# Mutating a minibinder against a plant SCP domain

The target was an SCP domain-containing protein from the plant order Malpighiales, possibly just one domain of the full protein. Its binding site combined a strand running from glycine to tryptophan, neighbouring loops and part of a helix.

Target sequence: MMSSKISLAFFTLITLSLILPSRAQDNPQDYLDAHNAARAAVGVGPLTWDNTVQAYAQAYASQRAGDCNLVLSGGPYGEILQWSSADLSGTDAVKLWVDEKAFYDYNSNSCASGQQCVSYTQVVWGNSVSLGCAKVTCSAGGTFIVCNYDPPGNVVGQKPY

Starting 77-residue minibinder: MGYFVPYEFEGRKFVALVYLDDEGRAEAEVEEIEDDEEYEEYKEEFEEEYEEYLIDSSFRLNIVFQAARKAVEKYVQ

In silico complex, binder last:
Amino acid sequence: MMSSKISLAFFTLITLSLILPSRAQDNPQDYLDAHNAARAAVGVGPLTWDNTVQAYAQAYASQRAGDCNLVLSGGPYGEILQWSSADLSGTDAVKLWVDEKAFYDYNSNSCASGQQCVSYTQVVWGNSVSLGCAKVTCSAGGTFIVCNYDPPGNVVGQKPY
Amino acid sequence: MGYFVPYEFEGRKFVALVYLDDEGRAEAEVEEIEDDEEYEEYKEEFEEEYEEYLIDSSFRLNIVFQAARKAVEKYVQ
């Protein structure tokens, strides 16, 4: 008698814990945390989540879900696109962009041979203040992520900070 | 116009020839490069053109790289 009641209580606590949604680190705060960690590391102020910028990113990601073609939206924001053959969390997408720092030379504002650095420089772009991001699963498989930035960074001839 | 994008994935070396169409959509053709000297030549060529890519549009360079990534990762699958 005592063992079955204890098992039921244990089972209920475990199932409640297992039922709670497990987020894939795709919430606004996940994108913000990853951006703002990289920005703090270089002494620039944090981005804030902007619902208008996010709505733009969501509409564009939804538009792209059918083909996941890599094409800029042509809107008023800075824009970084990310494709992956597998599911990719928002946190991990931003990590890929921040990892470009290893190739970036701040003093010369240049990027190592065979690499790109433009995702990193947008992440740490000091004059950008607003962030909005979205993720979709592609119809043919894979993941498409877009982040938009207001004001746009990566102004030709300027360093990010 | 086309972009020759060197790309390493899972210890293998590739070059992606990325084309932008009239709507700015990036599409790519991939070749695996087994000769290290040949791969280094692609890297040097890309470095020489990198600043011209930035002047044209730094955000366009992002989609060029993502198209290269997508094409290579699909090729390896």
């Amino acid at each position: 008698m005592m063992s079955s009641k204890i098992s039921l209580a244990f089972f209920t606590l475990i199932t409640l814990s297992l039922i709670l949604p497990s987020r894939a680190q795709d919430n606004p705060q996940d994108y913000l945390d990853a951006h703002n960690a990289a920005r703090a590391a270089v002494g620039v102020g944090p981005l804030t989540w902007d619902n208008t910028v996010q709505a733009y990113a969501q509409a564009y990601a939804s538009q792209r879900a059918g083909d996941c073609n890599l094409v800029l939206s042509g809107g008023p924001y800075g824009e970084i696109l990310q494709w992956s053959s597998a599911d990719l969390s928002g946190t991990d997408a931003v990590k890929l962009w921040v990892d470009e720092k290893a190739f970036y030379d701040y003093n010369s504002n240049s990027c190592a041979s065979g690499q790109q650095c433009v995702s990193y420089t947008q992440v740490v772009w000091g004059n950008s203040v607003s962030l909005g991001c979205a993720k979709v699963t592609c119809s043919a498989g894979g993941t498409f992520i877009v982040c938009n930035y207001d004001p746009p960074g990566n102004v030709v001839g300027q360093k990010p900070y | 116009m086309g972009y020759f994008v060197p790309y390493e994935f899972e210890g293998r070396k590739f070059v992606a020839l990325v084309y932008l169409d009239d709507e700015g959509r990036a599409e790519a053709e991939v070749e695996e490069i087994e000769d290290d000297e040949e791969y280094e030549e692609y890297k040097e060529e890309f470095e020489e053109e990198y600043e011209e890519y930035l002047i044209d549009s730094s955000f366009r360079l992002n989609i060029v790289f993502q198209a290269a990534r997508k094409a290579v990762e699909k090729y390896v699958q």

All structures and binding effects described here were predicted by computer, and none was measured.

The binder's second helix lay against the target strand Gly78 to Trp83. Its first helix met the target loop around Ser113, and its third strand ran beside the target's Leu70 and Val71. Each mutant was made from, and compared with, the best design so far, called the template. Mutations always refer to the binder.

## 1. Glutamate 23 to aspartate

Changing glutamate 23 to aspartate made predicted binding much weaker. This loop residue had only grazed the target's Val71, yet shortening it left no reliable model of the complex. So marginal a contact did not explain the loss.

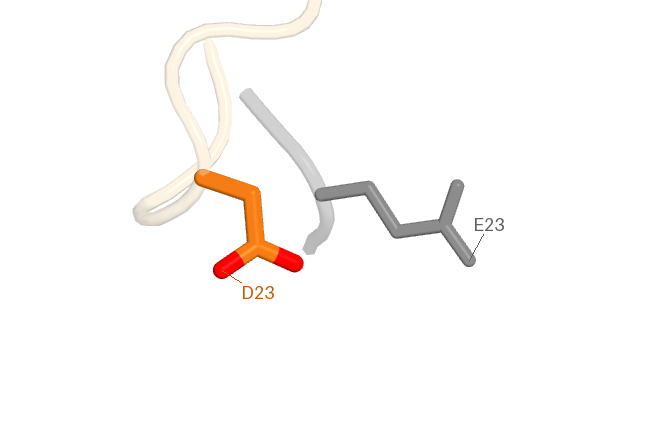
Glutamate 23 (gray) to aspartate (orange), with no target residue (blue in the close-ups) near enough to be drawn. Only one of the repeated predictions is pictured each time, with dashes for its possible hydrogen bonds; only those that persist from model to model count as bonds in the text.

## 2. Lysine 70 to leucine

With lysine 70 changed to leucine, predicted binding was far weaker, and the binder could not be placed with confidence. In the second helix, the lysine had lain against the target's Leu70 and Trp83 and hydrogen-bonded to the backbone of Cys68. Leucine offered a hydrophobic surface but no hydrogen-bond donor, a plausible reason for the loss.

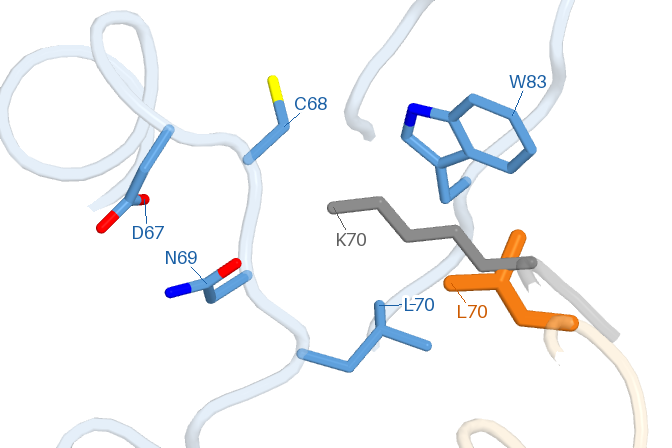
Lysine 70 to leucine, beside the target's Cys68, Leu70 and Trp83.

## 3. Arginine 25 to serine

Mutating arginine 25 to serine also gave much weaker predicted binding. From the third strand, the arginine had rested on the target's Val71. Serine was probably too short to cover that surface, although the binding mode was too uncertain to confirm this.

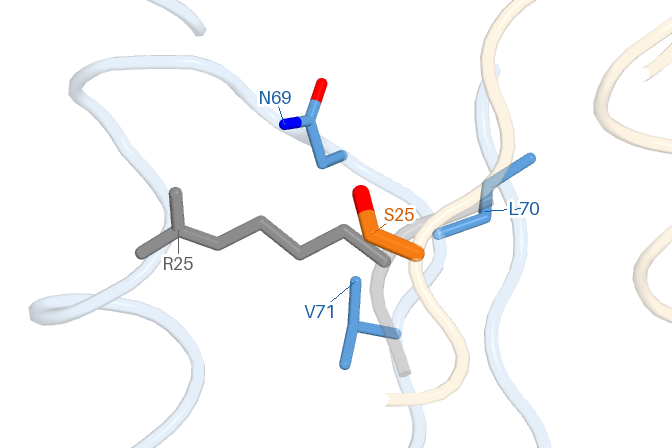
Arginine 25 to serine, near the target's Asn69, Leu70 and Val71.

## 4. Isoleucine 63 to valine

The mutation of isoleucine 63 to valine made predicted binding stronger. Isoleucine, in the second helix, had pressed against the target's Leu70, Leu72 and Leu81. Valine, one carbon smaller, kept Leu70 and Leu72 but gave up Leu81. Gaining by losing bulk suggested that this hydrophobic patch had been slightly crowded. The mutant became the template.

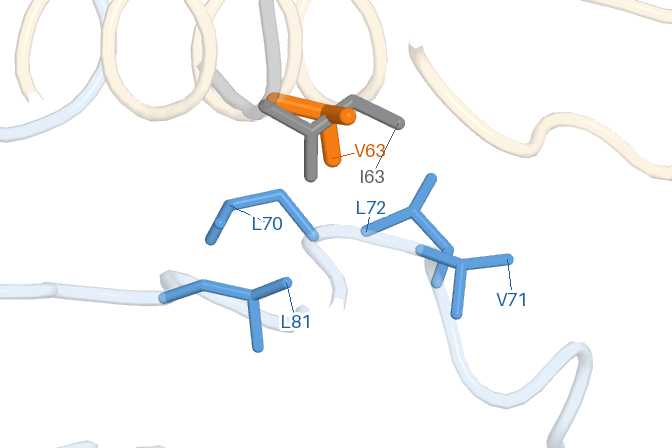
Isoleucine 63 to valine, among the target's Leu70, Leu72 and Leu81.

## 5. Glutamine 66 to alanine

Changing glutamine 66 to alanine left predicted binding far weaker, with no dependable bound structure. This second-helix glutamine had covered the target's Leu70, Leu81 and Gln82, hydrogen-bonding to Gln82 and the backbone of Trp83. A methyl group could supply neither the packing nor the bonds, so this mutant did not show which mattered more.

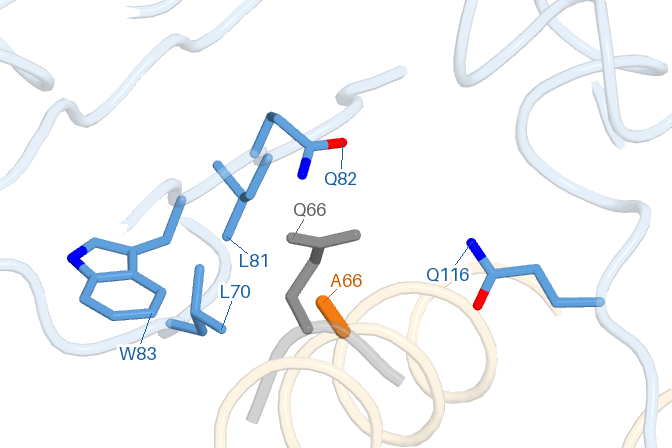
Glutamine 66 to alanine, facing the target's Leu70, Leu81, Gln82 and Trp83.

## 6. Glutamate 23 to aspartate, glutamine 66 to leucine and lysine 70 to arginine

Together, glutamate 23 to aspartate, glutamine 66 to leucine and lysine 70 to arginine gave stronger predicted binding. The binder's Leu66 kept glutamine's packing on the target's Leu70, Leu81 and Gln82 without its hydrogen bonds, suggesting that filling the space mattered more. Arg70 retained the contacts with the target's Cys68 backbone, Leu70 and Trp83, but lost a bond the lysine had made in the template to the Asp67 backbone. The binder's Asp23, unfavorable alone in mutant 1, only brushed the target's Val71.

Elsewhere, the binder's Val63 and Phe65 gained the target's Leu81 and Gly114, respectively. The binder's Glu47 lost its bond to the target's Ser113, and its Arg69 and Glu73 lost contacts with Trp83. No single mutation could be credited, and all three entered the template.

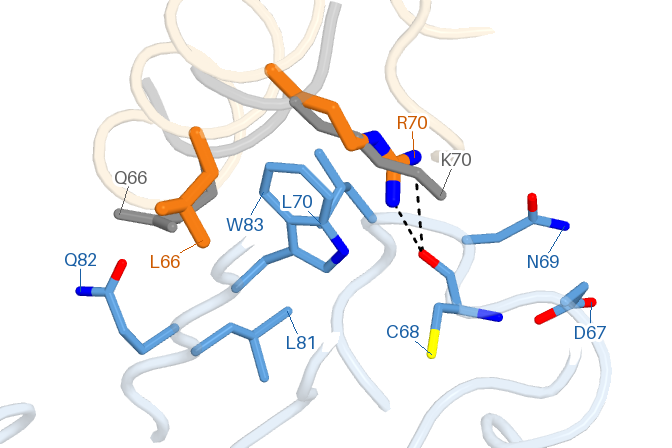
Glutamine 66 to leucine and lysine 70 to arginine, with the target's Cys68, Leu70, Leu81, Gln82 and Trp83.

## 7. Serine 58 to alanine, arginine 60 to asparagine and phenylalanine 65 to tyrosine

The second-helix combination of serine 58 to alanine, arginine 60 to asparagine and phenylalanine 65 to tyrosine made predicted binding much weaker. Ala58 lost serine's hydrogen bond to the target's Asn154 backbone and most of its packing on Val118 and Asn154. Position 60 stayed barely within reach of the target's Leu72. Tyr65 kept its packing on the target's Gly114 to Gln116 and added bonds to the Gly114 and Gln115 backbone. The missing serine was a plausible cause, but was not tested alone.

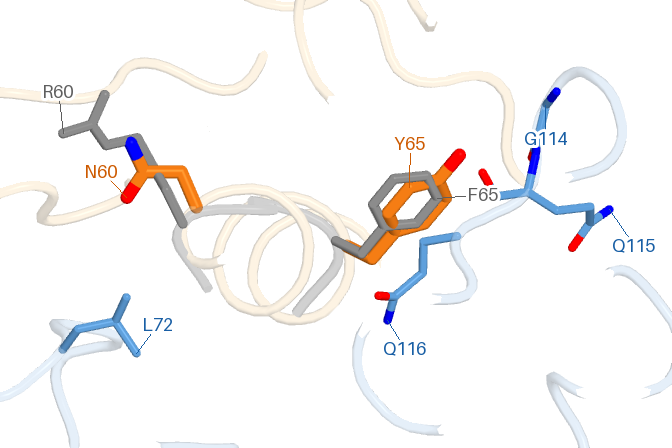
Phenylalanine 65 to tyrosine and arginine 60 to asparagine, with the target's Leu72, Gly114, Gln115 and Gln116.

## 8. Glutamate 44 to threonine

Changing glutamate 44 to threonine left predicted binding about the same. Both side chains, on the first helix, only skimmed the target's Ser113. The binder's Phe65 slipped off the target's Gly114 at no evident cost, and the template was kept.

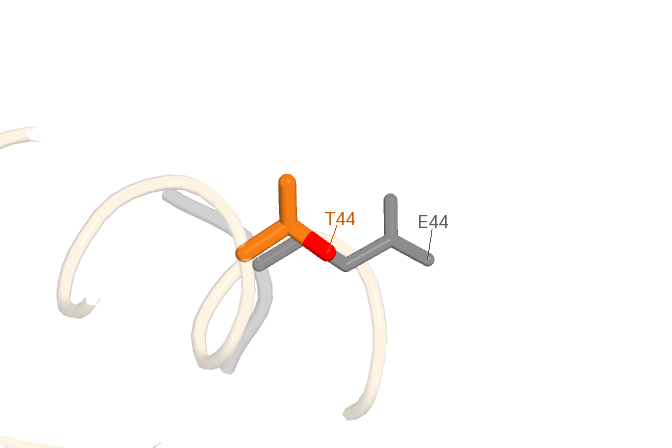
Glutamate 44 to threonine, with no target residue close enough to be drawn.

## 9. Phenylalanine 59 to valine

After the mutation of phenylalanine 59 to valine, predicted binding was far weaker. The ring, on the second helix, had spanned the target's Gly78, Glu79, Ile80, Gln122, Gly153 and Asn154. Glycines expose flat stretches of backbone, which suit an aromatic ring. Valine reached none of these residues and merely grazed Leu72. The binder's Ser58 also lost its bond to the target's Asn154 backbone, and a new contact between the binder's Val63 and the target's Val71 did not compensate.

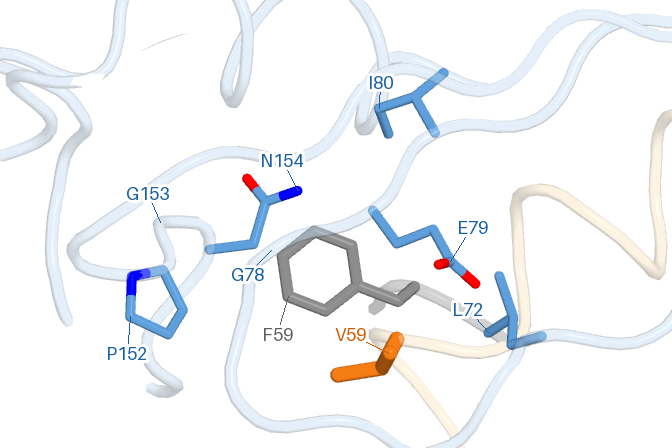
Phenylalanine 59 to valine, with the target's Gly78, Glu79, Ile80, Gly153 and Asn154.

## 10. Arginine 70 to glutamine

Mutating arginine 70 to glutamine produced much weaker predicted binding. Glutamine still bonded to the target's Cys68 backbone and touched Leu70 and Trp83, so local contacts did not explain the result. Farther away, the binder's Lys43, Ser58 and Leu61 lost contacts with the target's Ser113, Asn154 and Val118, respectively. Since leucine had also fared badly here, length or positive charge may have helped seat the binder.

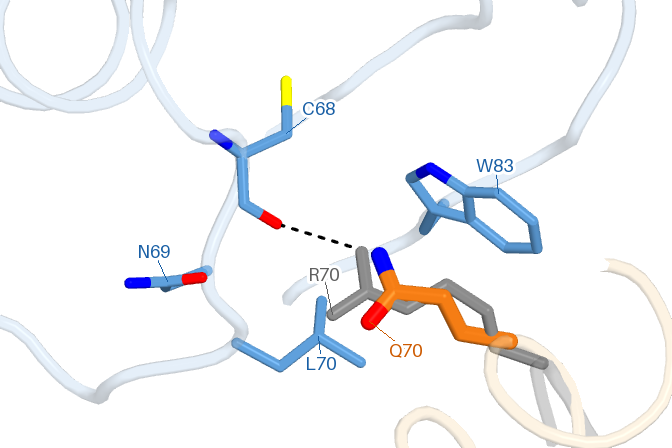
Arginine 70 to glutamine, beside the target's Cys68, Leu70 and Trp83.

## 11. Isoleucine 55 to tryptophan, phenylalanine 59 to leucine and leucine 66 to lysine

With isoleucine 55 to tryptophan, phenylalanine 59 to leucine and leucine 66 to lysine combined, predicted binding was far weaker. No trustworthy complex emerged. The mutant added bulk where the first helix had just reached the target's Val156, removed the ring from the glycine-lined surface, and put a charge where leucine had met the target's Leu70 and Leu81. Any of these could have contributed.

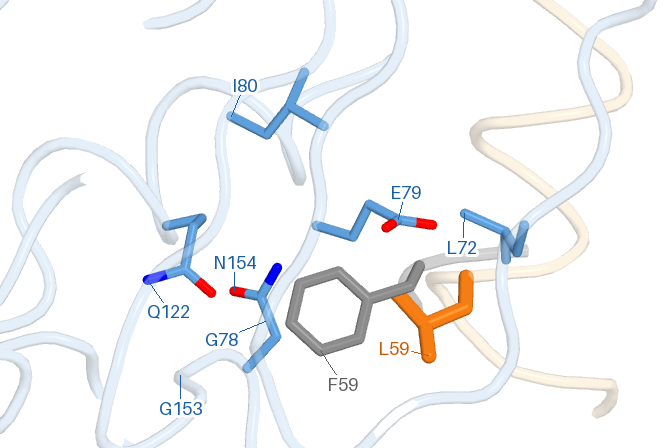
Phenylalanine 59 to leucine, with the target's Gly78, Ile80, Gln122 and Gly153.

## 12. Leucine 66 to phenylalanine

Changing leucine 66 to phenylalanine made predicted binding much weaker and left the binder's placement uncertain. Leucine had fitted against the target's Leu70, Leu81 and Gln82. Phenylalanine was also hydrophobic, so its larger, rigid ring was the likely difficulty.

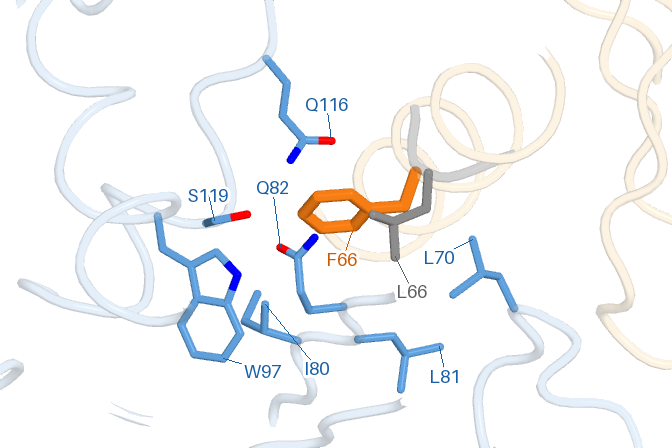
Leucine 66 to phenylalanine, near the target's Leu70, Leu81 and Gln82.

## 13. Valine 63 to phenylalanine

Valine 63 to phenylalanine likewise gave far weaker predicted binding, without a convincing bound arrangement. Valine had nestled among the target's Leu70, Leu72 and Leu81. The order of valine, then isoleucine, then phenylalanine suggested a tight space that penalized added bulk.

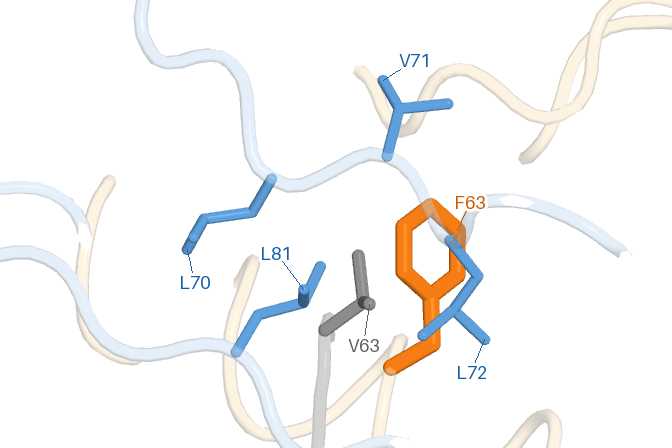
Valine 63 to phenylalanine, among the target's Leu70, Leu72 and Leu81.

## 14. Glutamate 44 to aspartate

On changing glutamate 44 to aspartate, predicted binding was essentially unchanged. Like glutamate and threonine, aspartate hardly touched the target's Ser113, consistent with a peripheral position. The template stayed as it was.

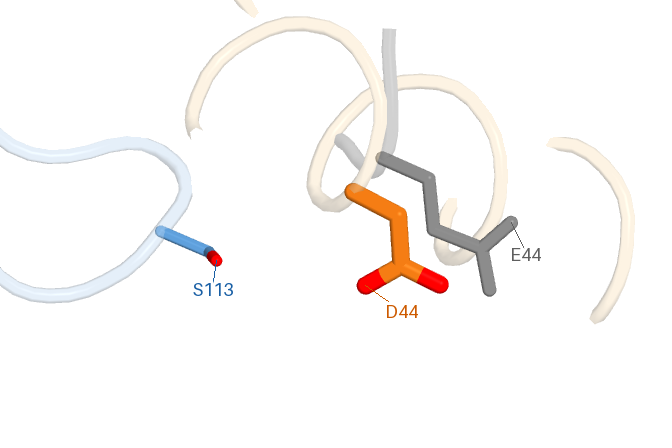
Glutamate 44 to aspartate, near the target's Ser113.

## 15. Arginine 70 to tyrosine

The mutation of arginine 70 to tyrosine led to much weaker predicted binding, and no reliable complex was found. Arginine had lain along the target's Leu70 and Trp83 while bonding to the Cys68 backbone. Tyrosine, like leucine and glutamine, lacked the long, flexible, positively charged side chain that this position appeared to favor.

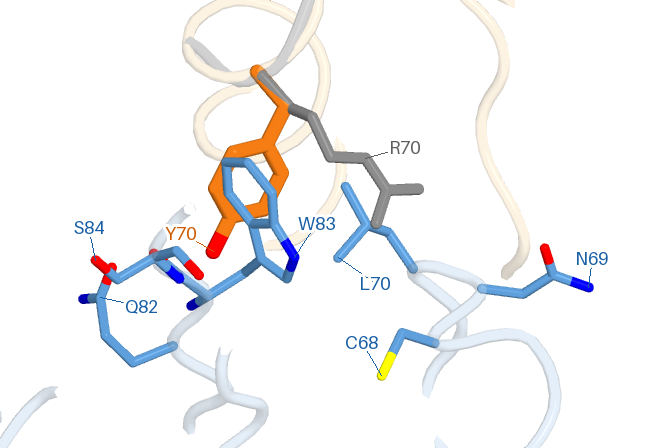
Arginine 70 to tyrosine, laid onto the template's pose beside the target's Cys68, Leu70 and Trp83.

## 16. Lysine 43 to leucine

When lysine 43 was changed to leucine, predicted binding became stronger. This first-helix position bonded to the target's Ser113 through its backbone, so the bond survived the exchange. The lysine's packing on Ser113 disappeared, and the binder's Phe46 took up contact with that serine. Leucine may have let the helix settle better against the loop, though the contacts showed only a small shift. This mutant became the template.

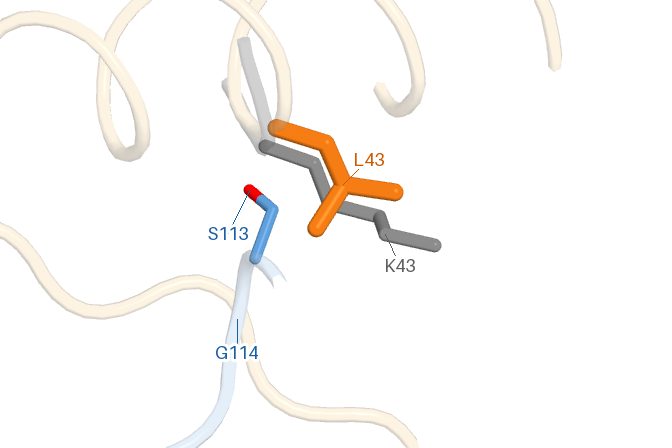
Lysine 43 to leucine, beside the target's Ser113 and Gly114.

## 17. Tyrosine 50 to methionine, phenylalanine 59 to leucine and arginine 70 to lysine

Combining tyrosine 50 to methionine, phenylalanine 59 to leucine and arginine 70 to lysine made predicted binding far weaker. The binding mode could not be established. Tyr50, in the first helix, had rested on the target's Cys111, and Phe59 on the surface around the target's Gly78 and Gly153. Lysine had already reached the target's Cys68 from position 70 in earlier templates, so suspicion fell more on the lost rings, though neither mutation was isolated.

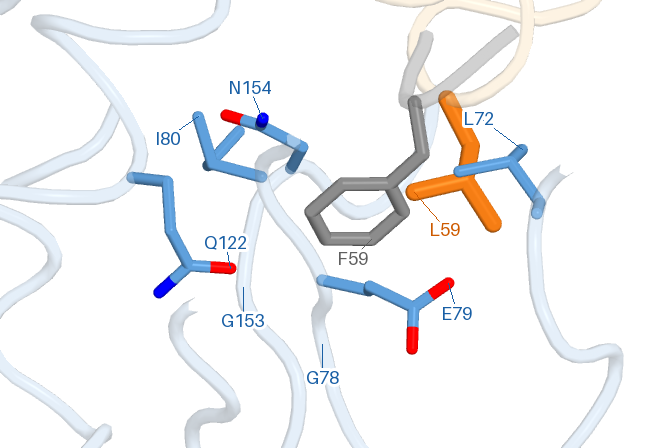
Phenylalanine 59 to leucine, facing the target's Gly78, Glu79, Ile80 and Gly153.

## 18. Leucine 66 to tryptophan

Changing leucine 66 to tryptophan resulted in much weaker predicted binding, again without a credible bound structure. The indole ring probably exceeded the space leucine had occupied against the target's Leu70, Leu81 and Gln82. With alanine and phenylalanine also unfavorable, this position seemed to need a medium-sized side chain.

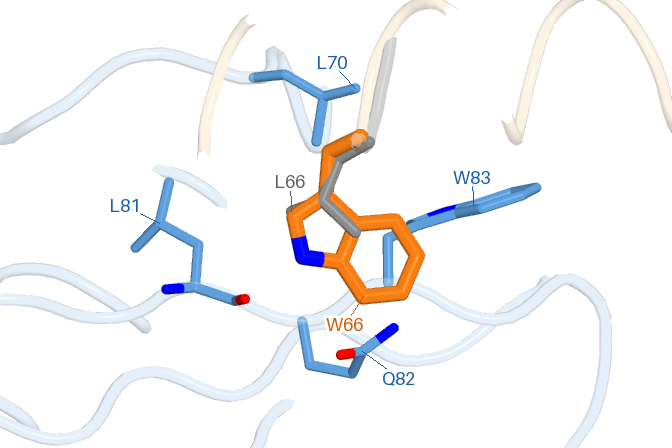
Leucine 66 to tryptophan, laid onto the template's pose with the target's Leu70, Leu81, Gln82 and Trp83.

## What the predictions favored

The best design was mutant 16, which carried glutamate 23 to aspartate, lysine 43 to leucine, isoleucine 63 to valine, glutamine 66 to leucine and lysine 70 to arginine. Its predicted binding was much stronger than that of the starting design, and its interface was modelled with confidence.

Final sequence: MGYFVPYEFEGRKFVALVYLDDDGRAEAEVEEIEDDEEYEEYLEEFEEEYEEYLIDSSFRLNVVFLAARRAVEKYVQ

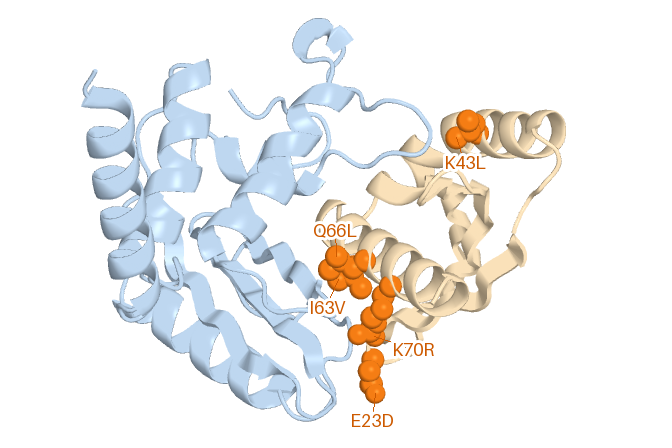
The final complex, with the target pale blue, the binder pale orange and the side chains that differ from the start as orange spheres.

The binder's second helix carried most of the interface. The predictions favored phenylalanine at 59 over the target's Gly78 and Gly153, a small hydrophobic valine at 63 among the target's leucines, and a medium-sized residue such as leucine at 66. At 70 they favored arginine or lysine, reaching the target's Cys68 backbone alongside Trp83. The binder's Ser58 and Asn62 supplied hydrogen bonds to the target's Asn154 and Leu81, although neither was tested alone.

Around this core, the predictions favored keeping the binder's Arg25, next to the backbone bond between its Ala26 and the target's Leu70. They preferred leucine to lysine at 43 and were indifferent among the residues tried at 44. They argued against shrinking positions 25 or 59, reducing 66 to alanine, placing aromatic rings at 63 or 66, and putting an uncharged residue at 70.